# Mutating a minibinder against a Sulfodiicoccus BED-type domain protein

The target is a BED-type domain-containing protein from Sulfodiicoccus acidiphilus.

Target sequence: MGSGIETMVEKLVVPTVKVACGFKVEDNELIALVGFAMAPTSREVLTKVSFWLFKINGSVLKCGICDRGPLTRKGLFLHLTRVHREEVKALVRDELTRELKKVAHAGKADLL

Starting minibinder: DEERRRRERAEREIERLIERLLRQRPAASEEERAEFRRALRRRVDGSAESLEILAEILRQMLQ

Predicted complex (target, then binder):
Amino acid sequence: MGSGIETMVEKLVVPTVKVACGFKVEDNELIALVGFAMAPTSREVLTKVSFWLFKINGSVLKCGICDRGPLTRKGLFLHLTRVHREEVKALVRDELTRELKKVAHAGKADLL
Amino acid sequence: DEERRRRERAEREIERLIERLLRQRPAASEEERAEFRRALRRRVDGSAESLEILAEILRQMLQ
């Protein structure tokens, strides 16, 4: 399970950046990456992390991490994946860990 | 006046899109819902233009 989390983190980096840039990540794409069971949890991770990755000032996009801009959607995608890959990984790892703890605690609460 | 109406229309659309996203998360607590809304609102400067771009991004998340 521990090594499996890092594998999922790696798989979720690019999809997370896609969502942040306003590109679609299809459900079948996500299922292929992480499986049926983990796809809903992974969707939550993508969505929540993506909120940190962009800012919008007037009519232009900026990087949510370093404020570089103005950027197009494709420019933001390249910038995040090339300049901030490790930072995105860390954000994904932190959020995935939090989401998995919620699932575990909800299961324990149901047993009480 | 025209800018105010444009911004108000965009604000209403953002609220509708956020509510649709929150409905996809039925287990979320009231506090989690509030944080979700705050996190999104921090991403824009409040101009009509920025709200319209945020709406486009949110529509893609709902597709």

Every structure we discuss, and every effect on binding, comes from computation rather than from an experiment.

## Along the target's strand and the loop beyond it

We begin with R43V and D45Q, both in the loop between the binder's second and third helices. Binder Arg43 hydrogen-bonds to the backbone of target Phe51 and Phe54 and lies against Phe54 and Lys55. Binder Asp45 touches target Asn57 and bonds to the backbone of Gly58, and both binder residues pair backbone to backbone with target Ile56.

The pair is expected to hurt binding badly, so the starting design remains our template, the best design so far. The variant has no reliably modelled position on the target. Valine has no side-chain hydrogen bonds to offer and glutamine reaches farther than aspartate, so either could upset the loop.

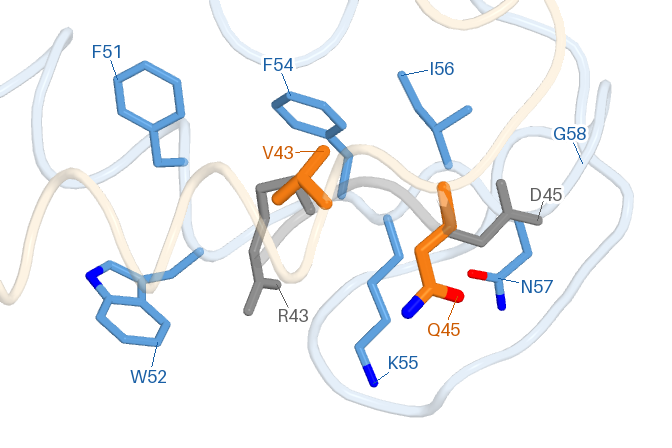
R43V and D45Q beside target Phe51, Phe54, Lys55, Ile56, Asn57 and Gly58, with old side chains in gray, new ones in orange and target residues in blue. Throughout, dashed lines are the polar contacts of just the one model drawn; the text counts only contacts that most of the models share.

The next round makes R43K alone, keeping a positive charge where the arginine bonds to the target's backbone at Phe51 and Phe54. This too is expected to hurt severely, and we discard it. Again the complex cannot be modelled with confidence. Charge alone appears insufficient here, perhaps because lysine's flexible chain and single amino group present hydrogen bonds in an unsuitable geometry.

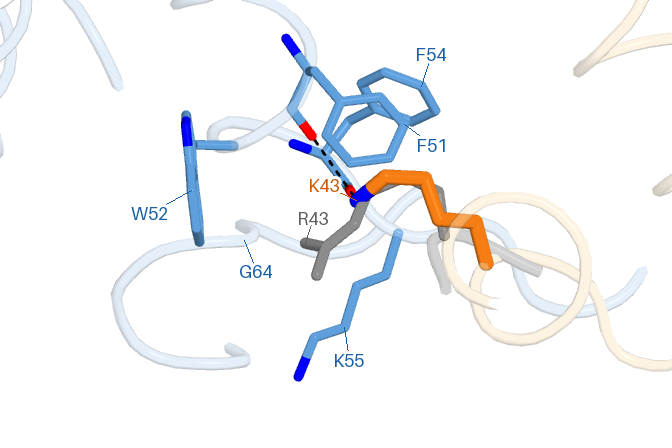
R43K with target Phe51, Trp52, Phe54 and Lys55.

Now we combine E49G and L54I in the binder's third helix. Glu49 rests against target Gly58 and Ser59, while Leu54 meets target Phe54 and Ile56. We expect these mutations to hurt a great deal, and the template stays. With no trustworthy arrangement to inspect, we cannot assign blame. Glycine tends to loosen a helix, and isoleucine branches closer to the backbone than leucine, which could spoil a snug fit.

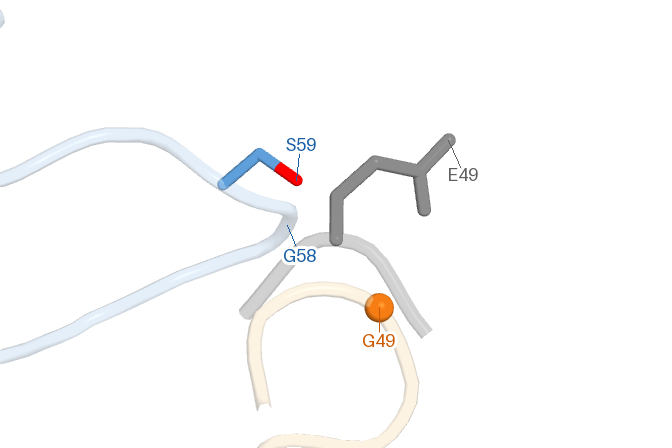
E49G next to target Gly58 and Ser59.

Farther along that helix comes I57W, at an isoleucine that touches target Gly22 and Phe54. The mutation is expected to hurt, and is left behind. Tryptophan keeps both neighbours and also reaches target Ala20, Cys21, Leu61 and Arg73, but binder Gln60 loses touch with Gly22. The big ring may crowd the site, so touching more of the target need not mean fitting it better.

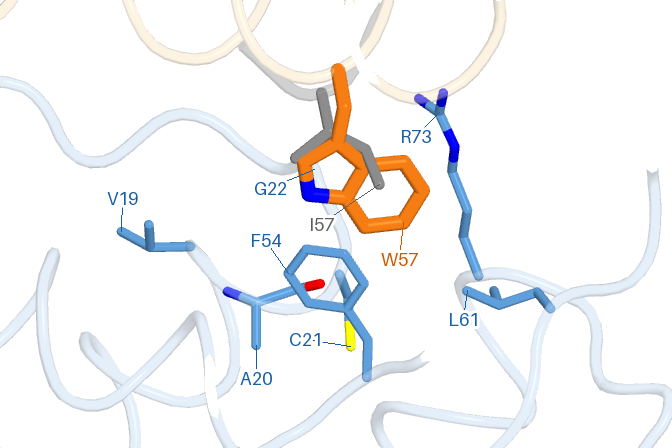
I57W among target Ala20, Cys21, Gly22, Phe54, Leu61 and Arg73.

## Around target Glu44 and Lys102

Here we try R25F, in the loop before the binder's second helix. The arginine lies against target Glu44 and forms a salt bridge with it. The swap is expected to help, and it becomes the template. Phenylalanine gives up the salt bridge but stays against Glu44 and adds target Thr47. A flat ring covering this stretch of helix is plausibly worth more than a charge pair that competes with water.

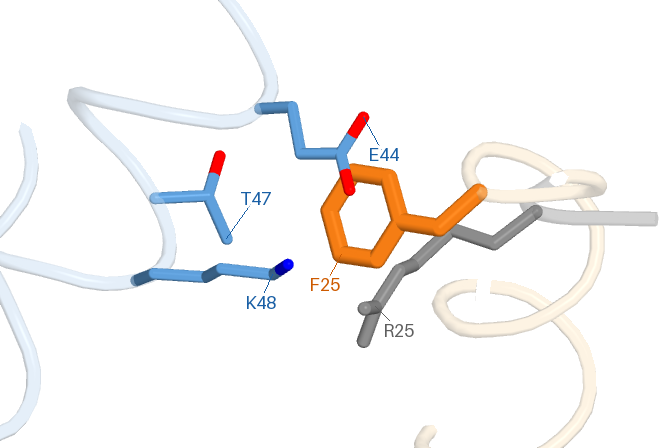
R25F beside target Glu44, Thr47 and Lys48.

E32I changes a glutamate in the binder's second helix that forms a salt bridge with target Lys102. It is expected to hurt substantially, so we keep the glutamate. Isoleucine only grazes Lys102 and cannot balance its charge. The likely difference from the previous round is that a salt bridge is surrendered with no new packing in return.

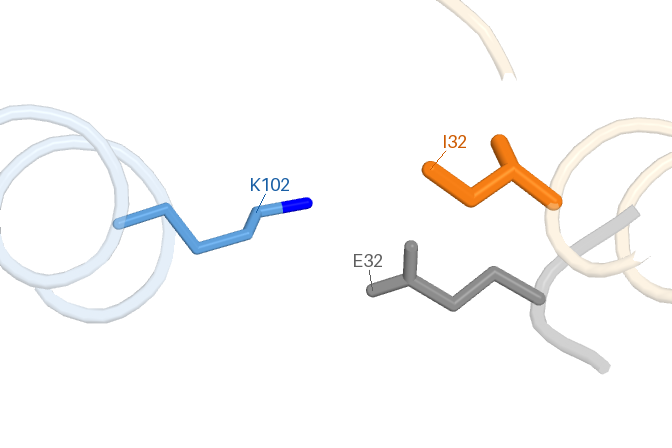
E32I near target Lys102.

We return to the loop with F25L, where the template's ring covers target Glu44 and Thr47. Leucine is expected to hurt, and Phe25 stays. The leucine keeps both contacts and also touches the target's Arg43. Elsewhere, binder Glu32 gains a salt bridge with target Lys48, while binder Ile57 loses target Phe54. These changes give no clear explanation, though a broad ring may suit this surface better than a branched chain.

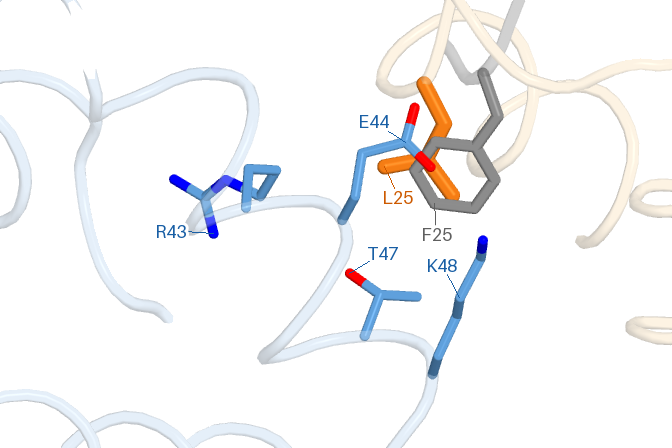
F25L with target Arg43, Glu44, Thr47 and Lys48.

## The hydrophobic patch at target Phe51, Phe54 and Ile56

L54Q places an amide in the binder's third helix, where the template's leucine sits against target Phe54. We expect it to hurt heavily, and it goes no further. The model no longer settles on a dependable complex. A polar group in this greasy spot probably gives up water without finding hydrogen-bond partners. Since the earlier variant carrying isoleucine also fared poorly, leucine's shape may matter too, although that variant had a second mutation.

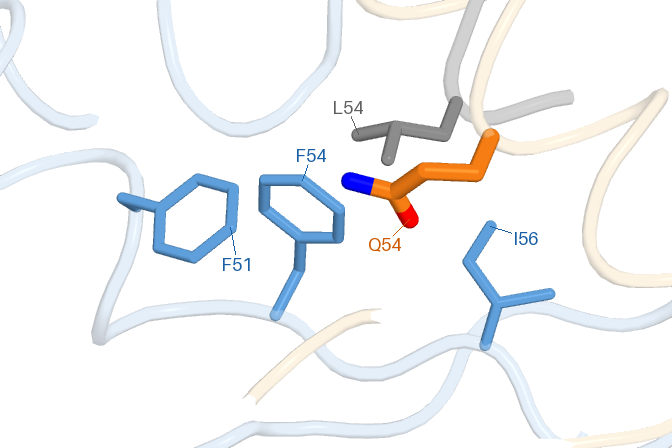
L54Q facing target Phe51, Phe54 and Ile56.

Next door, I53E replaces an isoleucine that contacts target Ile56 and Ser59. This mutation is expected to hurt, so the template is unchanged. Glutamate touches the same residues, which suggests that the cost lies in chemistry: a charged side chain is a poorer companion for the hydrocarbon of target Ile56.

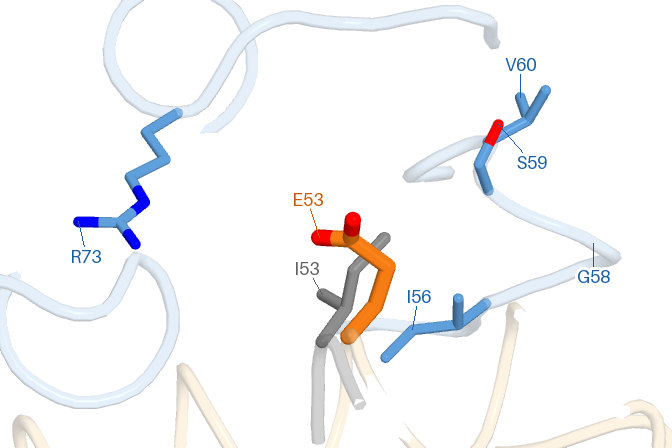
I53E with target Ile56, Gly58, Ser59 and Arg73.

In the binder's second helix, L40A trims a leucine that leans on target Phe51. The smaller residue is expected to help, and we carry it forward along with Phe25. Alanine still touches Phe51, so the contacts alone do not account for the gain. It may let the helix settle more comfortably against the ring, and it is itself a good helix former.

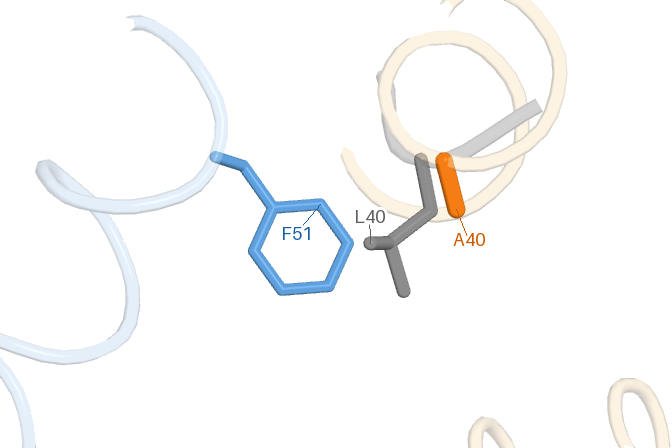
L40A beside target Phe51.

## Along the target helix from Glu44 to Trp52

A28M lengthens a binder loop residue that only brushes target Lys102. This is expected to help, and Met28 joins the template. The methionine lies against target Glu44 and Lys48, probably using its flexible, nonpolar chain to cover their hydrocarbon stems.

The neighbours shift as well. Binder Phe25 reaches target Arg43 and binder Ala39 meets Phe51, while binder Glu32 comes close to the like-charged Glu44. Binder Leu21 leaves target Thr47, and the backbone of binder Gln63 loses its hydrogen bond to target Lys24.

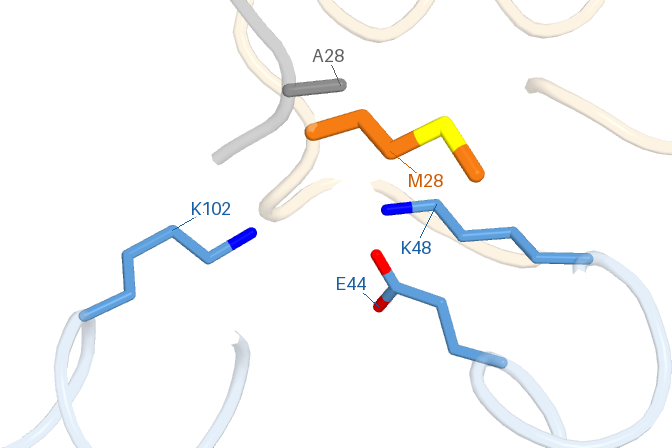
A28M with target Glu44, Lys48 and Lys102.

The following round pairs A39N with R43N. Binder Ala39, in the second helix, touches target Phe51. Binder Arg43, in the loop, contacts target Phe51 and Phe54, bonds to their backbone, and pairs its own backbone with Ile56. Together the mutations are expected to help, and both enter the template.

Asn39 stays against Phe51. Asn43 keeps the hydrogen bonds to Phe54 and Ile56, lets go of Phe51 and touches Lys55, while binder Arg42 now meets target Trp52. So position 43 can do without a positive charge. A compact amide may supply hydrogen-bond geometry that lysine and valine do not, but we cannot divide the credit between the two asparagines.

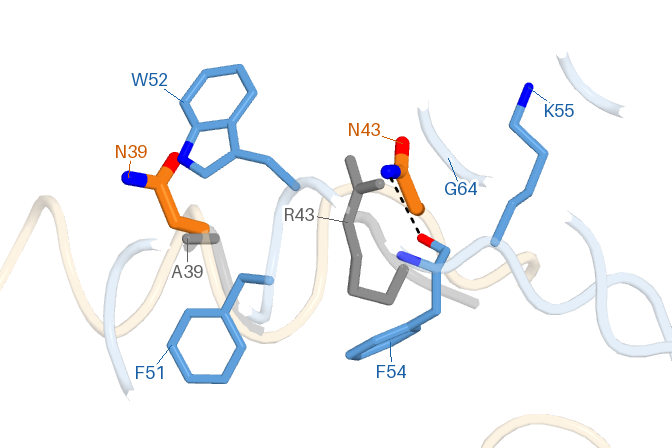
R43N and A39N near target Phe51, Trp52, Phe54 and Lys55.

## Across the binder's second and third helices

Now we make E32Y and S50M, one in each helix. Binder Glu32 touches target Lys102 and forms a salt bridge with it, though it also sits near the like-charged Glu99. Binder Ser50 nestles against target Ile56 and Gly58, with a backbone hydrogen bond to the latter.

The combination is expected to hurt greatly and is set aside. No convincing bound arrangement emerges. Tyrosine removes the charge, as isoleucine did, and methionine may be too large for so close an approach to the target's backbone. Either could be responsible.

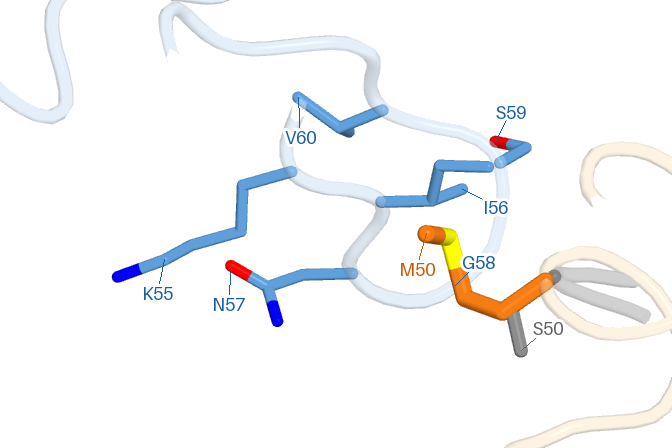
S50M, with the variant laid onto the earlier design's pose, beside target Ile56, Asn57, Gly58 and Ser59.

R42K exchanges one basic residue for another in the binder's second helix, where the arginine lies against target Trp52. We expect essentially no change in binding, and the template keeps Arg42. Lysine makes the same contact, presumably because either long, positive side chain can lie along the tryptophan ring.

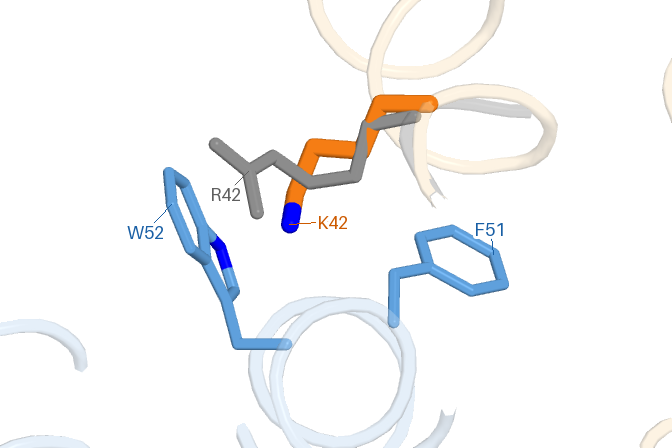
R42K with target Phe51 and Trp52.

Then come D45E and I53K. Binder Asp45 pairs its backbone with target Ile56, touches Asn57 and bonds to the backbone of Gly58, and binder Ile53 contacts target Ile56 and Ser59. These mutations are expected to hurt, and neither is kept.

Glu45 only skims Ile56 and Asn57, and Lys53 retains Ile56 but not Ser59. Binder Ser50 loses its packing and backbone pairing, although it makes a different hydrogen bond to Gly58. Binder Glu49 gains a bond to the backbone of target Ser59, and binder Asn39 reaches target Trp52. A longer residue at 45 may pry the loop away, and a charge at 53 may again be unwelcome, but this round cannot separate them.

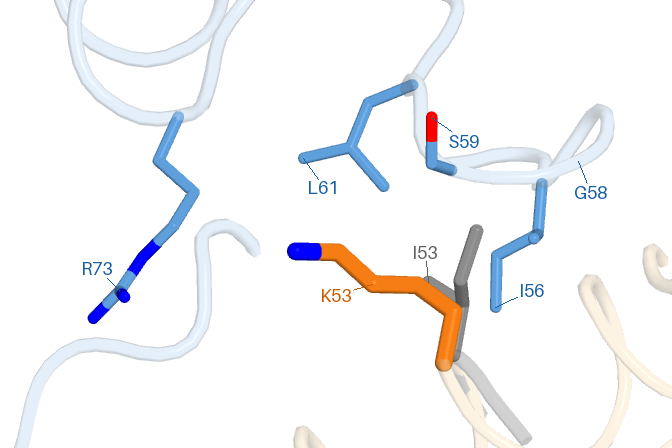
I53K with target Ile56, Gly58, Ser59 and Arg73.

F36E puts an acid in the binder's second helix, in place of a ring that spans target Thr47, Lys48 and Phe51. Binding is expected to stay about the same, so Phe36 remains. Glutamate touches only Lys48. Binder Met28 loses that lysine and binder Leu58 loses Phe51, while binder Leu21 gains Thr47 and Asn39 gains Trp52. These gains, or the nearby positive charge, may offset the missing ring.

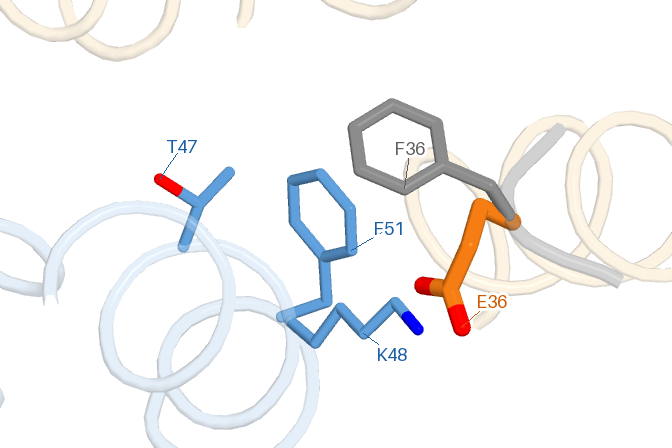
F36E beside target Thr47, Lys48 and Phe51.

## The interface as a whole

The best design carries R25F, A28M, A39N, L40A and R43N. It is predicted to bind far better than the starting design, and its interface is modelled with confidence.

Its sequence: DEERRRRERAEREIERLIERLLRQFPAMSEEERAEFRRNARRNVDGSAESLEILAEILRQMLQ

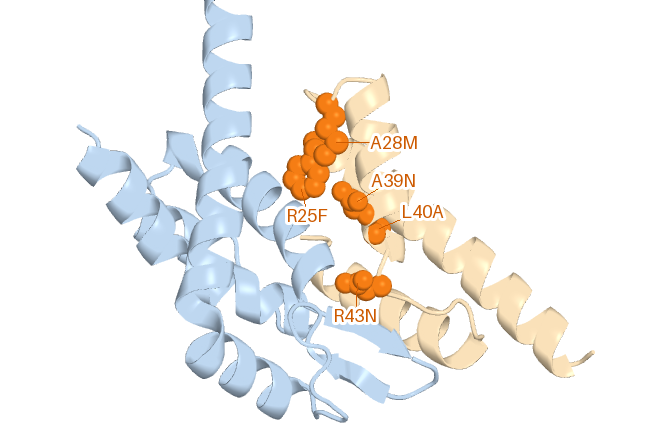
The final complex, with the target in pale blue, the binder in pale orange and side chains that differ from the start as orange spheres.

So what does this target want? The predictions favor a binder loop that hydrogen-bonds to the target's backbone from Phe54 to Gly58, with asparagine at 43, alongside Asn39, and a short aspartate at 45. They favor leucine at binder position 54 and isoleucine at 53 and 57 against target Phe54 and Ile56, with a small alanine at 40 beside Phe51. Along the target's helix they prefer an aromatic ring at 25 and methionine at 28, while target Lys102 calls for glutamate at 32. Binder positions 36 and 42 look more forgiving.

The predictions argue against lysine at 43, polar or charged replacements at 53 and 54, tryptophan at 57, and losing the acid at 32. Valine at 43, longer residues at 45 or 50, and glycine at 49 also deserve caution, though each appears only alongside another mutation.